Minibinder design against a Myxococcota anti-sigma factor

The target is an anti-sigma factor from Myxococcota, or possibly one domain of it.

Target sequence: MNTPRFGKSSALLLTALTLSACANRYHVDAEAPNYAAQADLAVRVNKTEQRELTMHIDHLAPPSRIDPALKAYAVWIFVPGHGSAKLGMLDYDADDRTGEIVATAGYEKFEVVVTLEADPSTPVPSDRVVLRKVVGKG

Starting binder sequence: QSFLERLLKIVKKLHRIVINALQEMQFELQQIVKRMGRDSKRAKEMLRILNKITERAERIFRKIIEILEELIEEEQ

Predicted starting complex, target first:
Amino acid sequence: MNTPRFGKSSALLLTALTLSACANRYHVDAEAPNYAAQADLAVRVNKTEQRELTMHIDHLAPPSRIDPALKAYAVWIFVPGHGSAKLGMLDYDADDRTGEIVATAGYEKFEVVVTLEADPSTPVPSDRVVLRKVVGKG
Amino acid sequence: QSFLERLLKIVKKLHRIVINALQEMQFELQQIVKRMGRDSKRAKEMLRILNKITERAERIFRKIIEILEELIEEEQ
């Protein structure tokens, strides 16, 4: 490693990466029963310190294949000391077996949780967690 | 900076403020639902409405922002 060139070029790269690192990226493997699913999660800090969340999940089985009563995947945030809020439903594509969501979280630290739901309009998360990831630092 | 760019900045700020407020309301109402258990039917219905409002607000803001960004691009 060339310290003088690394110092200058790496400082510019680290500065650029630091600016890009306002978007933290996560790769998350699913839990039972949908073990094959893999999620890419990008979280951006905006000027009001809210988190903009983009999630794309691959290899996502249709809910009815897991259990005939299941209809949808829902996405929530859990914030320690506050509780949970629904971000919405995954935009599920049965042909590609993918799910997508873009949403806003108003907190620096939160857990993103994806659940399987029999009632897509449910106001509370089920116990059937597909994946979860703690986002933020500290 | 153009009028459209100033408007976009204002709309993005409102988007973040409104969604944060709706999520805080969801937190409070979810605690009520959790505490009330079987007696939570009306609270659950209110939370269901609030979830819909939050989802609709998110879609509306994203659409407005998308349109403004397109208009700004065309203006340049």
């Amino acid at each position: 490693m060339n310290t003088p060139r690394f110092g200058k070029s790496s400082a510019l790269l680290l500065t650029a990466l630091t600016l890009s690192a306002c978007a933290n990226r996560y790769h998350v493997d699913a839990e039972a029963p949908n073990y094959a699913a893999q999620a890419d999660l990008a979280v951006r800090v905006n000027k009001t310190e809210q988190r903009e969340l983009t999630m794309h999940i691959d290899h996502l089985a249709p809910p009815s294949r897991i259990d005939p009563a299941l209809k949808a995947y829902a996405v929530w945030i859990f914030v320690p000391g506050h509780g949970s809020a629904k971000l919405g439903m995954l935009d599920y594509d049965a042909d590609d077996r993918t799910g997508e969501i873009v949403a806003t979280a108003g907190y620096e630290k939160f857990e993103v949780v994806v659940t399987l739901e029999a009632d897509p309009s449910t106001p509370v998360p089920s116990d059937r967690v597909v994946l979860r990831k703690v986002v933020g630092k500290g | 900076q153009s009028f459209l760019e100033r408007l976009l900045k204002i709309v993005k700020k409102l988007h973040r403020i409104v969604i944060n407020a709706l999520q805080e309301m969801q937190f409070e109402l979810q605690q009520i639902v959790k505490r009330m258990g079987r007696d939570s039917k009306r609270a659950k219905e209110m939370l269901r409405i609030l979830n819909k409002i939050t989802e609709r607000a998110e879609r509306i803001f994203r659409k407005i922002i998308e349109i403004l960004e397109e208009l700004i691009e065309e203006e340049q």

All structures and binding effects described here are computed predictions, not experimental measurements.

Design 1. R48→A and R62→Y replace two arginines on the binder's second helix. R48 forms a salt bridge with target D119 and contacts target S121 and P123, while R62 pairs with target E52. Predicted affinity decreases, and the starting binder remains the baseline. The model cannot place the mutant reliably, so its contacts are unknown. Losing both salt bridges is a plausible cause, though either mutation could dominate.

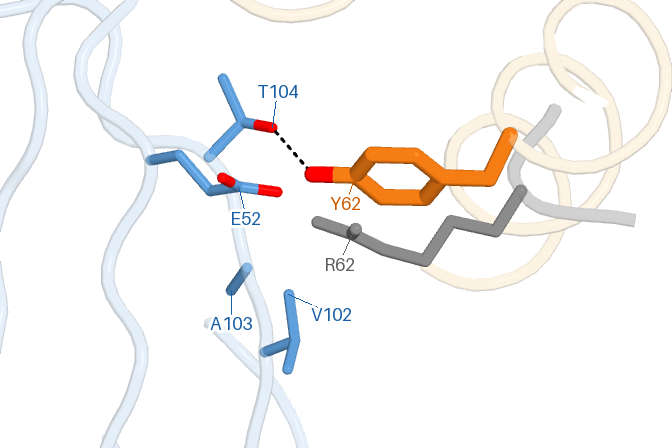
R62→Y near target E52, V102, A103 and T104, with the old side chain in gray, the new one in orange and target residues in blue. Throughout, dashed lines are the polar contacts of just the one model drawn; the description keeps to bonds found in a majority of the models.

Design 2. F27→I changes a first-helix residue lying against target V79, H82 through A85, and Y107. It comes with E58→D on the second helix, where the glutamate touches target A103 and hydrogen-bonds to target T104. The modelled interaction gets much stronger, and both mutations enter the baseline. I27 covers the same patch except for A85, and D58 still bonds to the backbone and hydroxyl of T104. Smaller side chains may let the helices seat better, but the contacts neither explain so large a gain nor separate the two mutations.

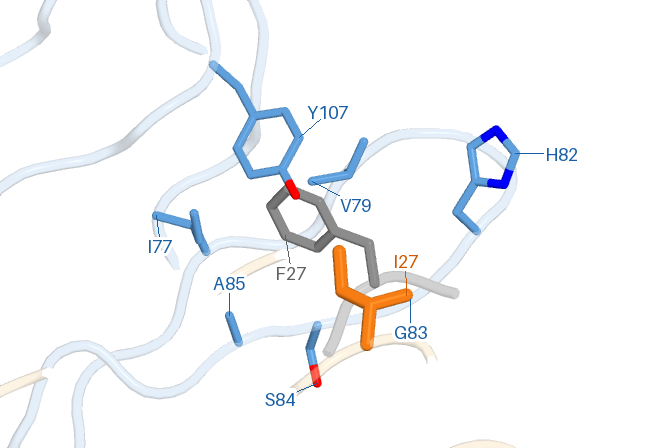
F27→I beside target V79, H82, G83, S84, A85 and Y107.

Design 3. H15→K and N20→T both fall on the first helix, where H15 rests on target T104 and N20 bonds to the backbone of target G106. Predicted affinity is essentially unchanged, and neither mutation is kept. K15 adds a hydrogen bond to T104, and T20 preserves the G106 bond. The new polar side chains seem to do much the same job as the old ones.

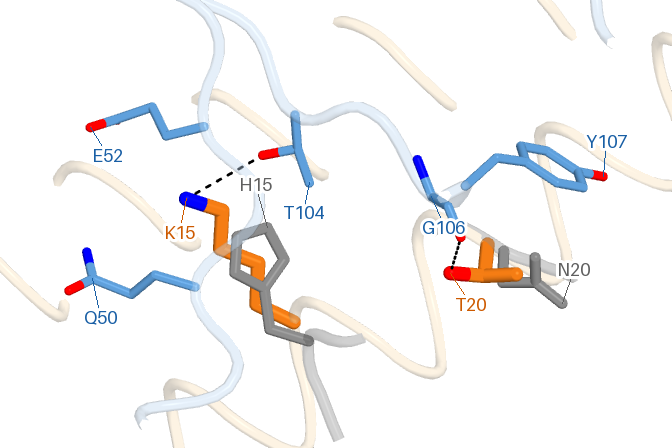
H15→K and N20→T near target Q50, T104 and G106.

Design 4. D58→S removes the carboxylate that holds target T104. R62→F replaces an arginine that, in this baseline, bonds to the backbone of target V102. The pair is expected to hurt badly and is dropped. S58 only grazes T104, and F62 makes faint contact with target E52 and T104. Serine is probably too short to stand in for aspartate, and a phenyl ring has no donor to offer the target's strand.

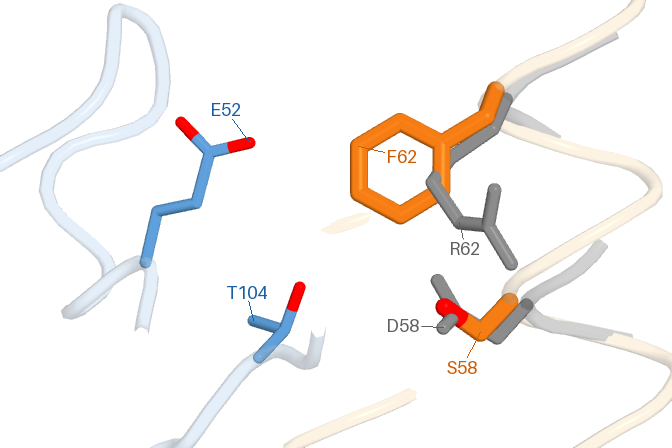
R62→F and D58→S near target E52 and T104, with the old binder superimposed on the new pose.

Design 5. R16→K and Q30→N shorten two first-helix residues. R16 bonds to the backbone of target T48, while Q30 bonds to target S84 and P123 and leans on target V124. By the model, this design is less likely to bind, so the baseline stands. K16 shifts onto target E49, close to the like charge of target R51, and N30 almost loses touch with all three partners. Asparagine may lack the reach to link the S84 strand to the P123 loop, and charge repulsion could add to the cost.

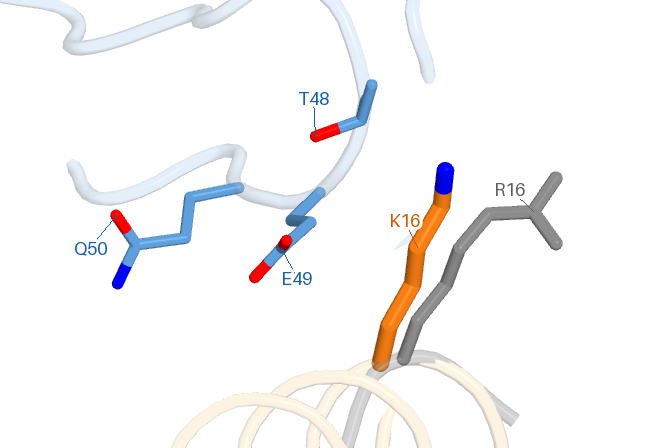
R16→K beside target T48, E49 and Q50.

Design 6. E24→R reverses the charge of a first-helix residue that hydrogen-bonds to target Y107. E69→Y alters a second-helix position with no lasting target contact. The modelled interaction holds steady, and the baseline is retained. R24 only brushes Y107, and Y69 finds no partner, which suggests that the glutamate's bonds to Y107 contribute little.

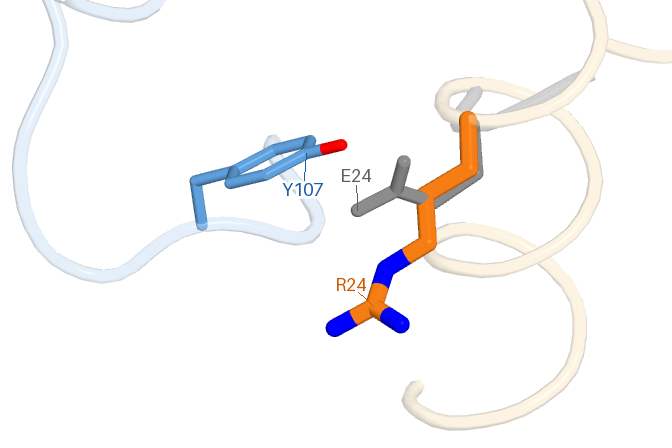
E24→R next to target Y107.

Design 7. R16→T replaces the arginine on the backbone of target T48, and D58→V puts a nonpolar side chain where aspartate bonds to target T104. Predicted affinity decreases sharply, and both mutations are discarded. T16 still bonds to T48 and also engages target Q50, whereas V58 touches T104 without bonding to it. As in design 4, the lost hydrogen bonds at position 58 are a likely cause, although T16 may share responsibility.

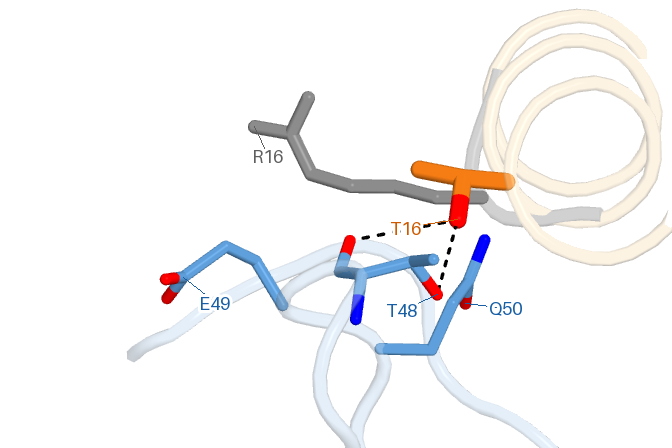
R16→T beside target T48, E49 and Q50.

Design 8. K12→R and R16→K swap two basic residues a helical turn apart. K12 has only a glancing contact with target Q50, and R16 bonds to target T48. The swap is expected to help and becomes the baseline. R12 lies against target K47, K16 keeps the T48 backbone bond while also touching Q50, and binder N20 trades its bond to target G106 for one to Q50. The pair may fit this loop and strand more closely. Since K16 also appears in design 5, its effect seems to depend on the accompanying mutation.

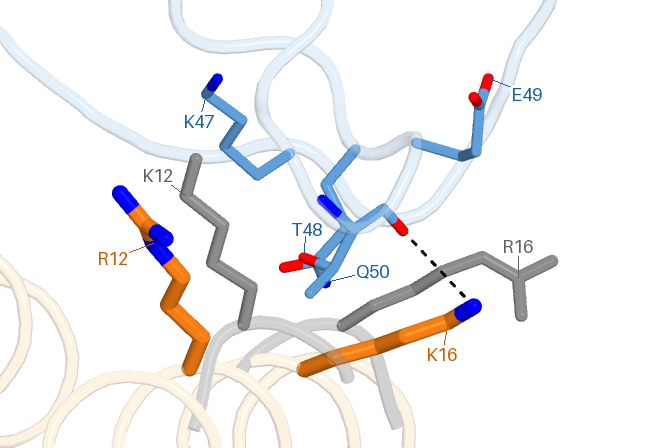
R16→K and K12→R along target K47, T48, E49 and Q50.

Design 9. Q23→I replaces a first-helix glutamine that touches target A85 and bonds to the backbones of target T104 and G106. L47→Q makes a second-helix contact with target P123 polar. The modelled interaction gets far weaker, and the baseline stays. I23 touches target Y107 instead, and Q47 remains on P123, but binder Q30 loses its hold on target P123 and V124. Isoleucine cannot form the two backbone bonds, which probably matters, and glutamine may be a poorer partner for the proline ring.

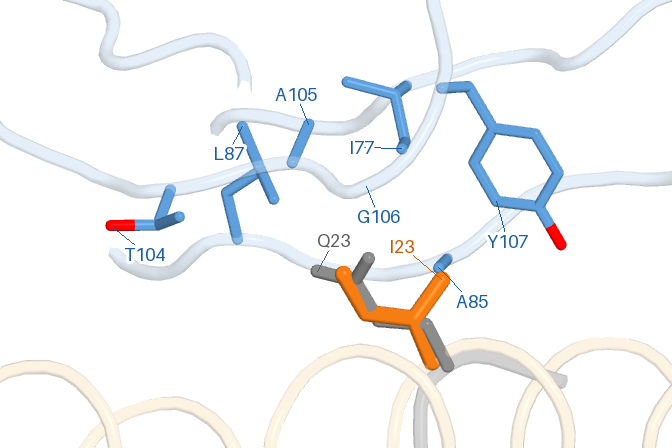
Q23→I among target A85, T104, G106 and Y107.

Design 10. R12→K restores the original lysine where arginine rests on target K47, and H15→R lengthens the residue on target T104. The model rates the result less likely to bind, so it is set aside. R15 gains a salt bridge to target E52 and a bond to T104, yet K12 barely reaches target Q50 and binder N20 loses its Q50 bond. A looser fit around K47 and Q50 may outweigh the new salt bridge.

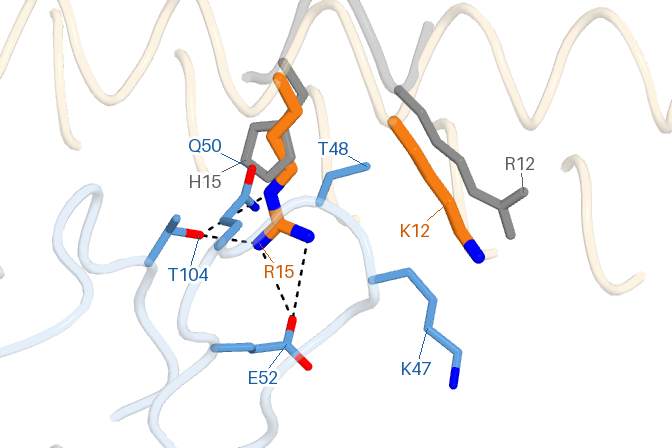
H15→R and R12→K near target K47, Q50, E52 and T104.

Design 11. Q23→N shortens the amide that bonds to target T104 and G106, and D58→G removes the side chain holding T104 from the other helix. Predicted affinity decreases steeply, and neither mutation is carried forward. No reliable pose emerges, so new contacts cannot be read. Disturbing both partners of T104 may leave the binder poorly anchored, and glycine could also destabilize the helix.

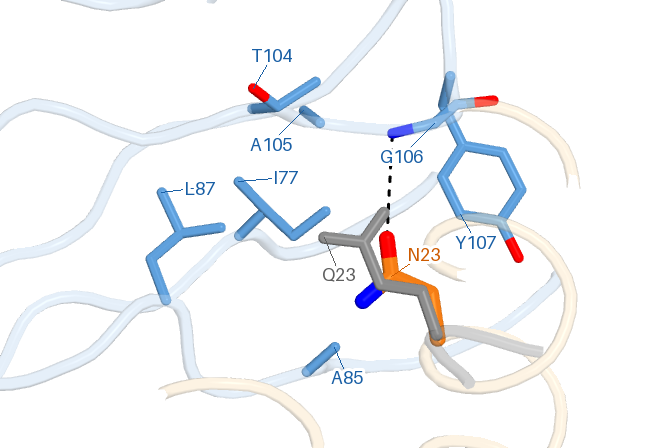
Q23→N among target A85, T104, G106 and Y107.

Design 12. N20→Q extends the residue bonded to target Q50, and R62→M replaces the arginine bonded to the backbone of target V102. These mutations are expected to hurt and are not adopted. Q20 bonds to target G106 instead, while M62 touches V102 with no hydrogen bond. Methionine, like phenylalanine in design 4, cannot donate one, so that loss may contribute alongside the lost Q50 bond.

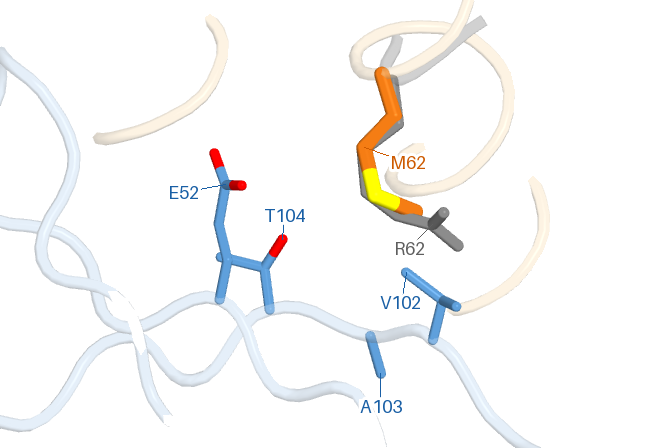
R62→M near target E52, V102, A103 and T104.

Design 13. R12→Y and K16→S remove two positive charges, from residues touching target K47 and target T48 and Q50, respectively. The modelled interaction gets weaker, leaving the baseline in place. Y12 lies across K47 and T48, but S16 touches only Q50, and binder N20 switches from Q50 to target G106. Serine appears too short for the T48 backbone bond, and the tyrosine's extra contact does not seem to compensate.

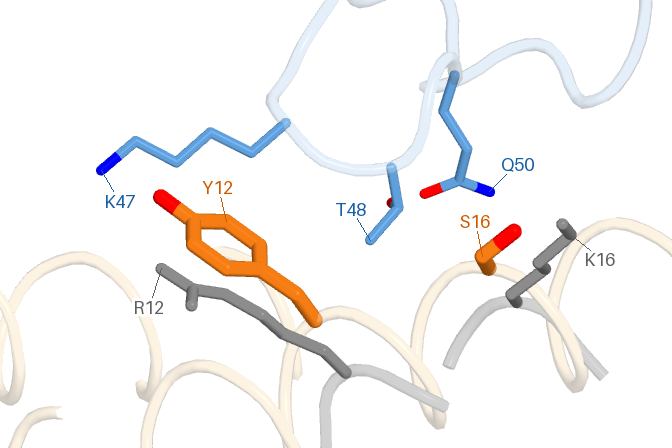
K16→S and R12→Y beside target K47, T48 and Q50.

Design 14. V33→N changes a first-helix residue that just grazes target V124, and K44→I changes a second-helix residue lying on target P123. The design is about as likely to bind as the baseline, by the model, and is not kept. N33 has no persistent partner, and I44 still rests on P123. The lysine's contribution probably comes from its hydrocarbon stem, which isoleucine can mimic.

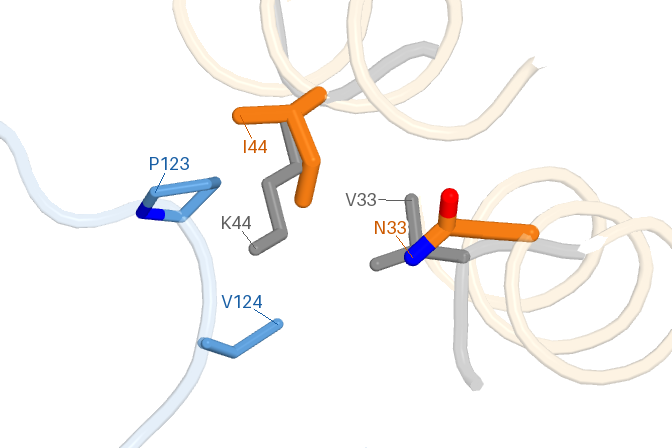
K44→I and V33→N beside target P123 and V124.

Design 15. R12→P removes the arginine on target K47, and I27→L reshapes the residue covering target V79, H82 through S84, and Y107. Predicted affinity barely moves, so the baseline continues. P12 makes slight contact with target T48, and L27 covers nearly the same patch, exchanging H82 for target A85. Unless the effects cancel, leucine is an adequate substitute and the K47 contact is dispensable.

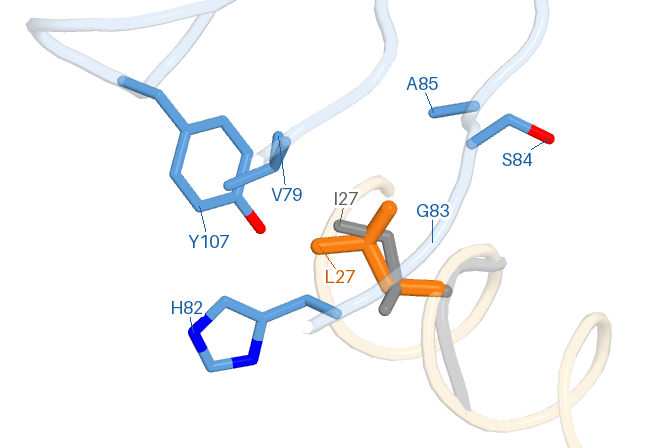
I27→L against target V79, G83, S84, A85 and Y107.

Design 16. R12→K again replaces the arginine on target K47, this time with E24→N at the residue bonded to target Y107. The model predicts a weaker interaction, and both mutations are dropped. N24 still bonds to Y107, but K12 only skims target E49, and binder K16 and N20 both lose target Q50. The parallel with design 10 suggests that lysine at position 12 shifts this end of the helix unfavorably, although neither design isolates it.

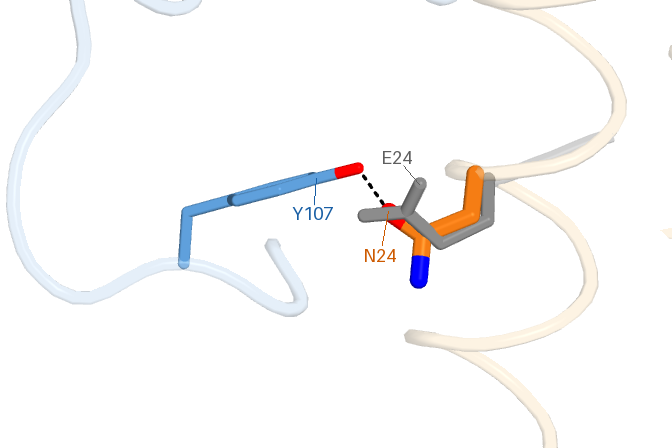
E24→N next to target Y107.

Design 17. E24→R revisits the glutamate bonded to target Y107, alongside A43→V at a second-helix position with no regular target contact. Together they are expected neither to help nor to hurt, and the baseline is unchanged. R24 bonds to Y107, and V43 stays clear of the target. As in design 6, the charge at position 24 seems unimportant.

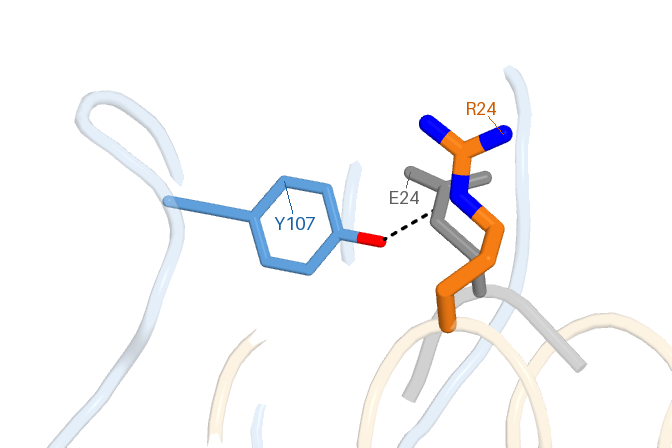
E24→R beside target Y107.

Design 18. E24→P removes the side chain bonded to target Y107, and Q31→N shortens a first-helix residue bonded to the backbone of target H82. Predicted affinity increases, and both mutations join the baseline. P24 scarcely meets Y107, while N31 keeps the H82 bond. Binder I19 gains contact with target Q50 and I27 with target A85, though two other packing contacts lapse. Proline may bend the helix slightly, or the shorter amide may draw it closer, but the contacts do not settle the cause.

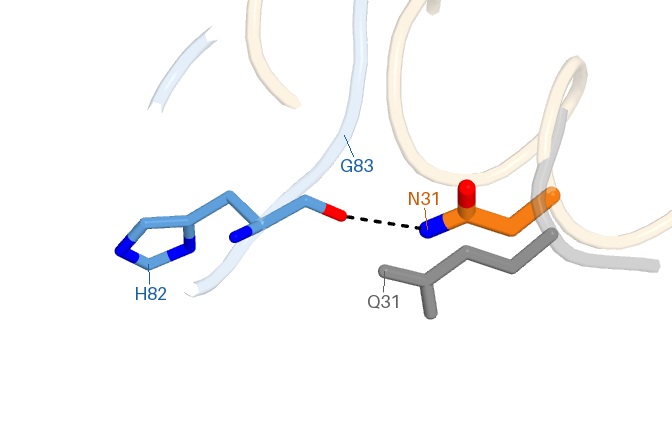
Q31→N beside target H82 and G83.

Design 18 is the best overall, carrying K12→R, R16→K, E24→P, F27→I, Q31→N and E58→D. Its interface is modelled with confidence, and its predicted binding is much stronger than that of the starting binder.

Final binder sequence: QSFLERLLKIVRKLHKIVINALQPMQIELQNIVKRMGRDSKRAKEMLRILNKITERADRIFRKIIEILEELIEEEQ

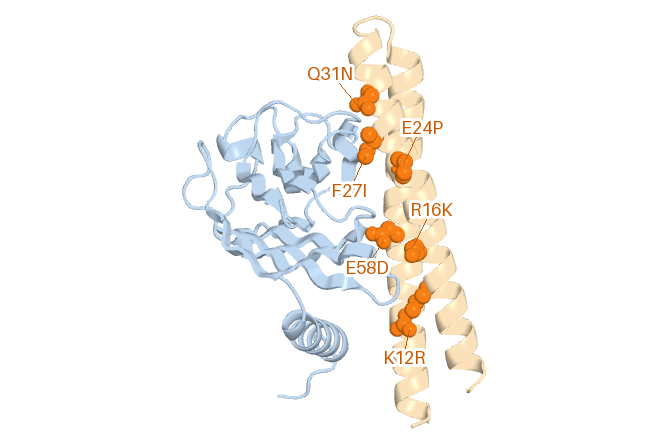
The final complex, with the target in pale blue, the binder in pale orange and side chains that differ from the start as orange spheres.

The predictions favor polar side chains of the right length along the target's V102 to G106 stretch: binder Q23 for the T104 and G106 backbones, D58 for T104, and R62 for the V102 backbone. Every design that replaces Q23 or D58 is predicted to bind far more weakly, and every R62 replacement also accompanies a loss. Mutations always come in pairs, so these individual roles are inferred.

Elsewhere, the model favors isoleucine or leucine at binder position 27 over the target's V79 to Y107 patch, with Q30 long enough to span target S84 and P123. Binder residues 44 and 47 supply hydrocarbon contact with P123, and R48 pairs with target D119. At the other end, R12 with K16 suits the target's K47 to Q50 segment, though proline at 12 appears tolerated. Position 24 seems to need neither a particular charge nor a bond to target Y107, and P24 with N31 is the preferred combination.

The changes to avoid, by these predictions, are shortening Q23 or Q30, replacing the hydrogen-bonding groups at 23, 58 or 62 with nonpolar ones, trimming D58 further, and pairing K12 with K16.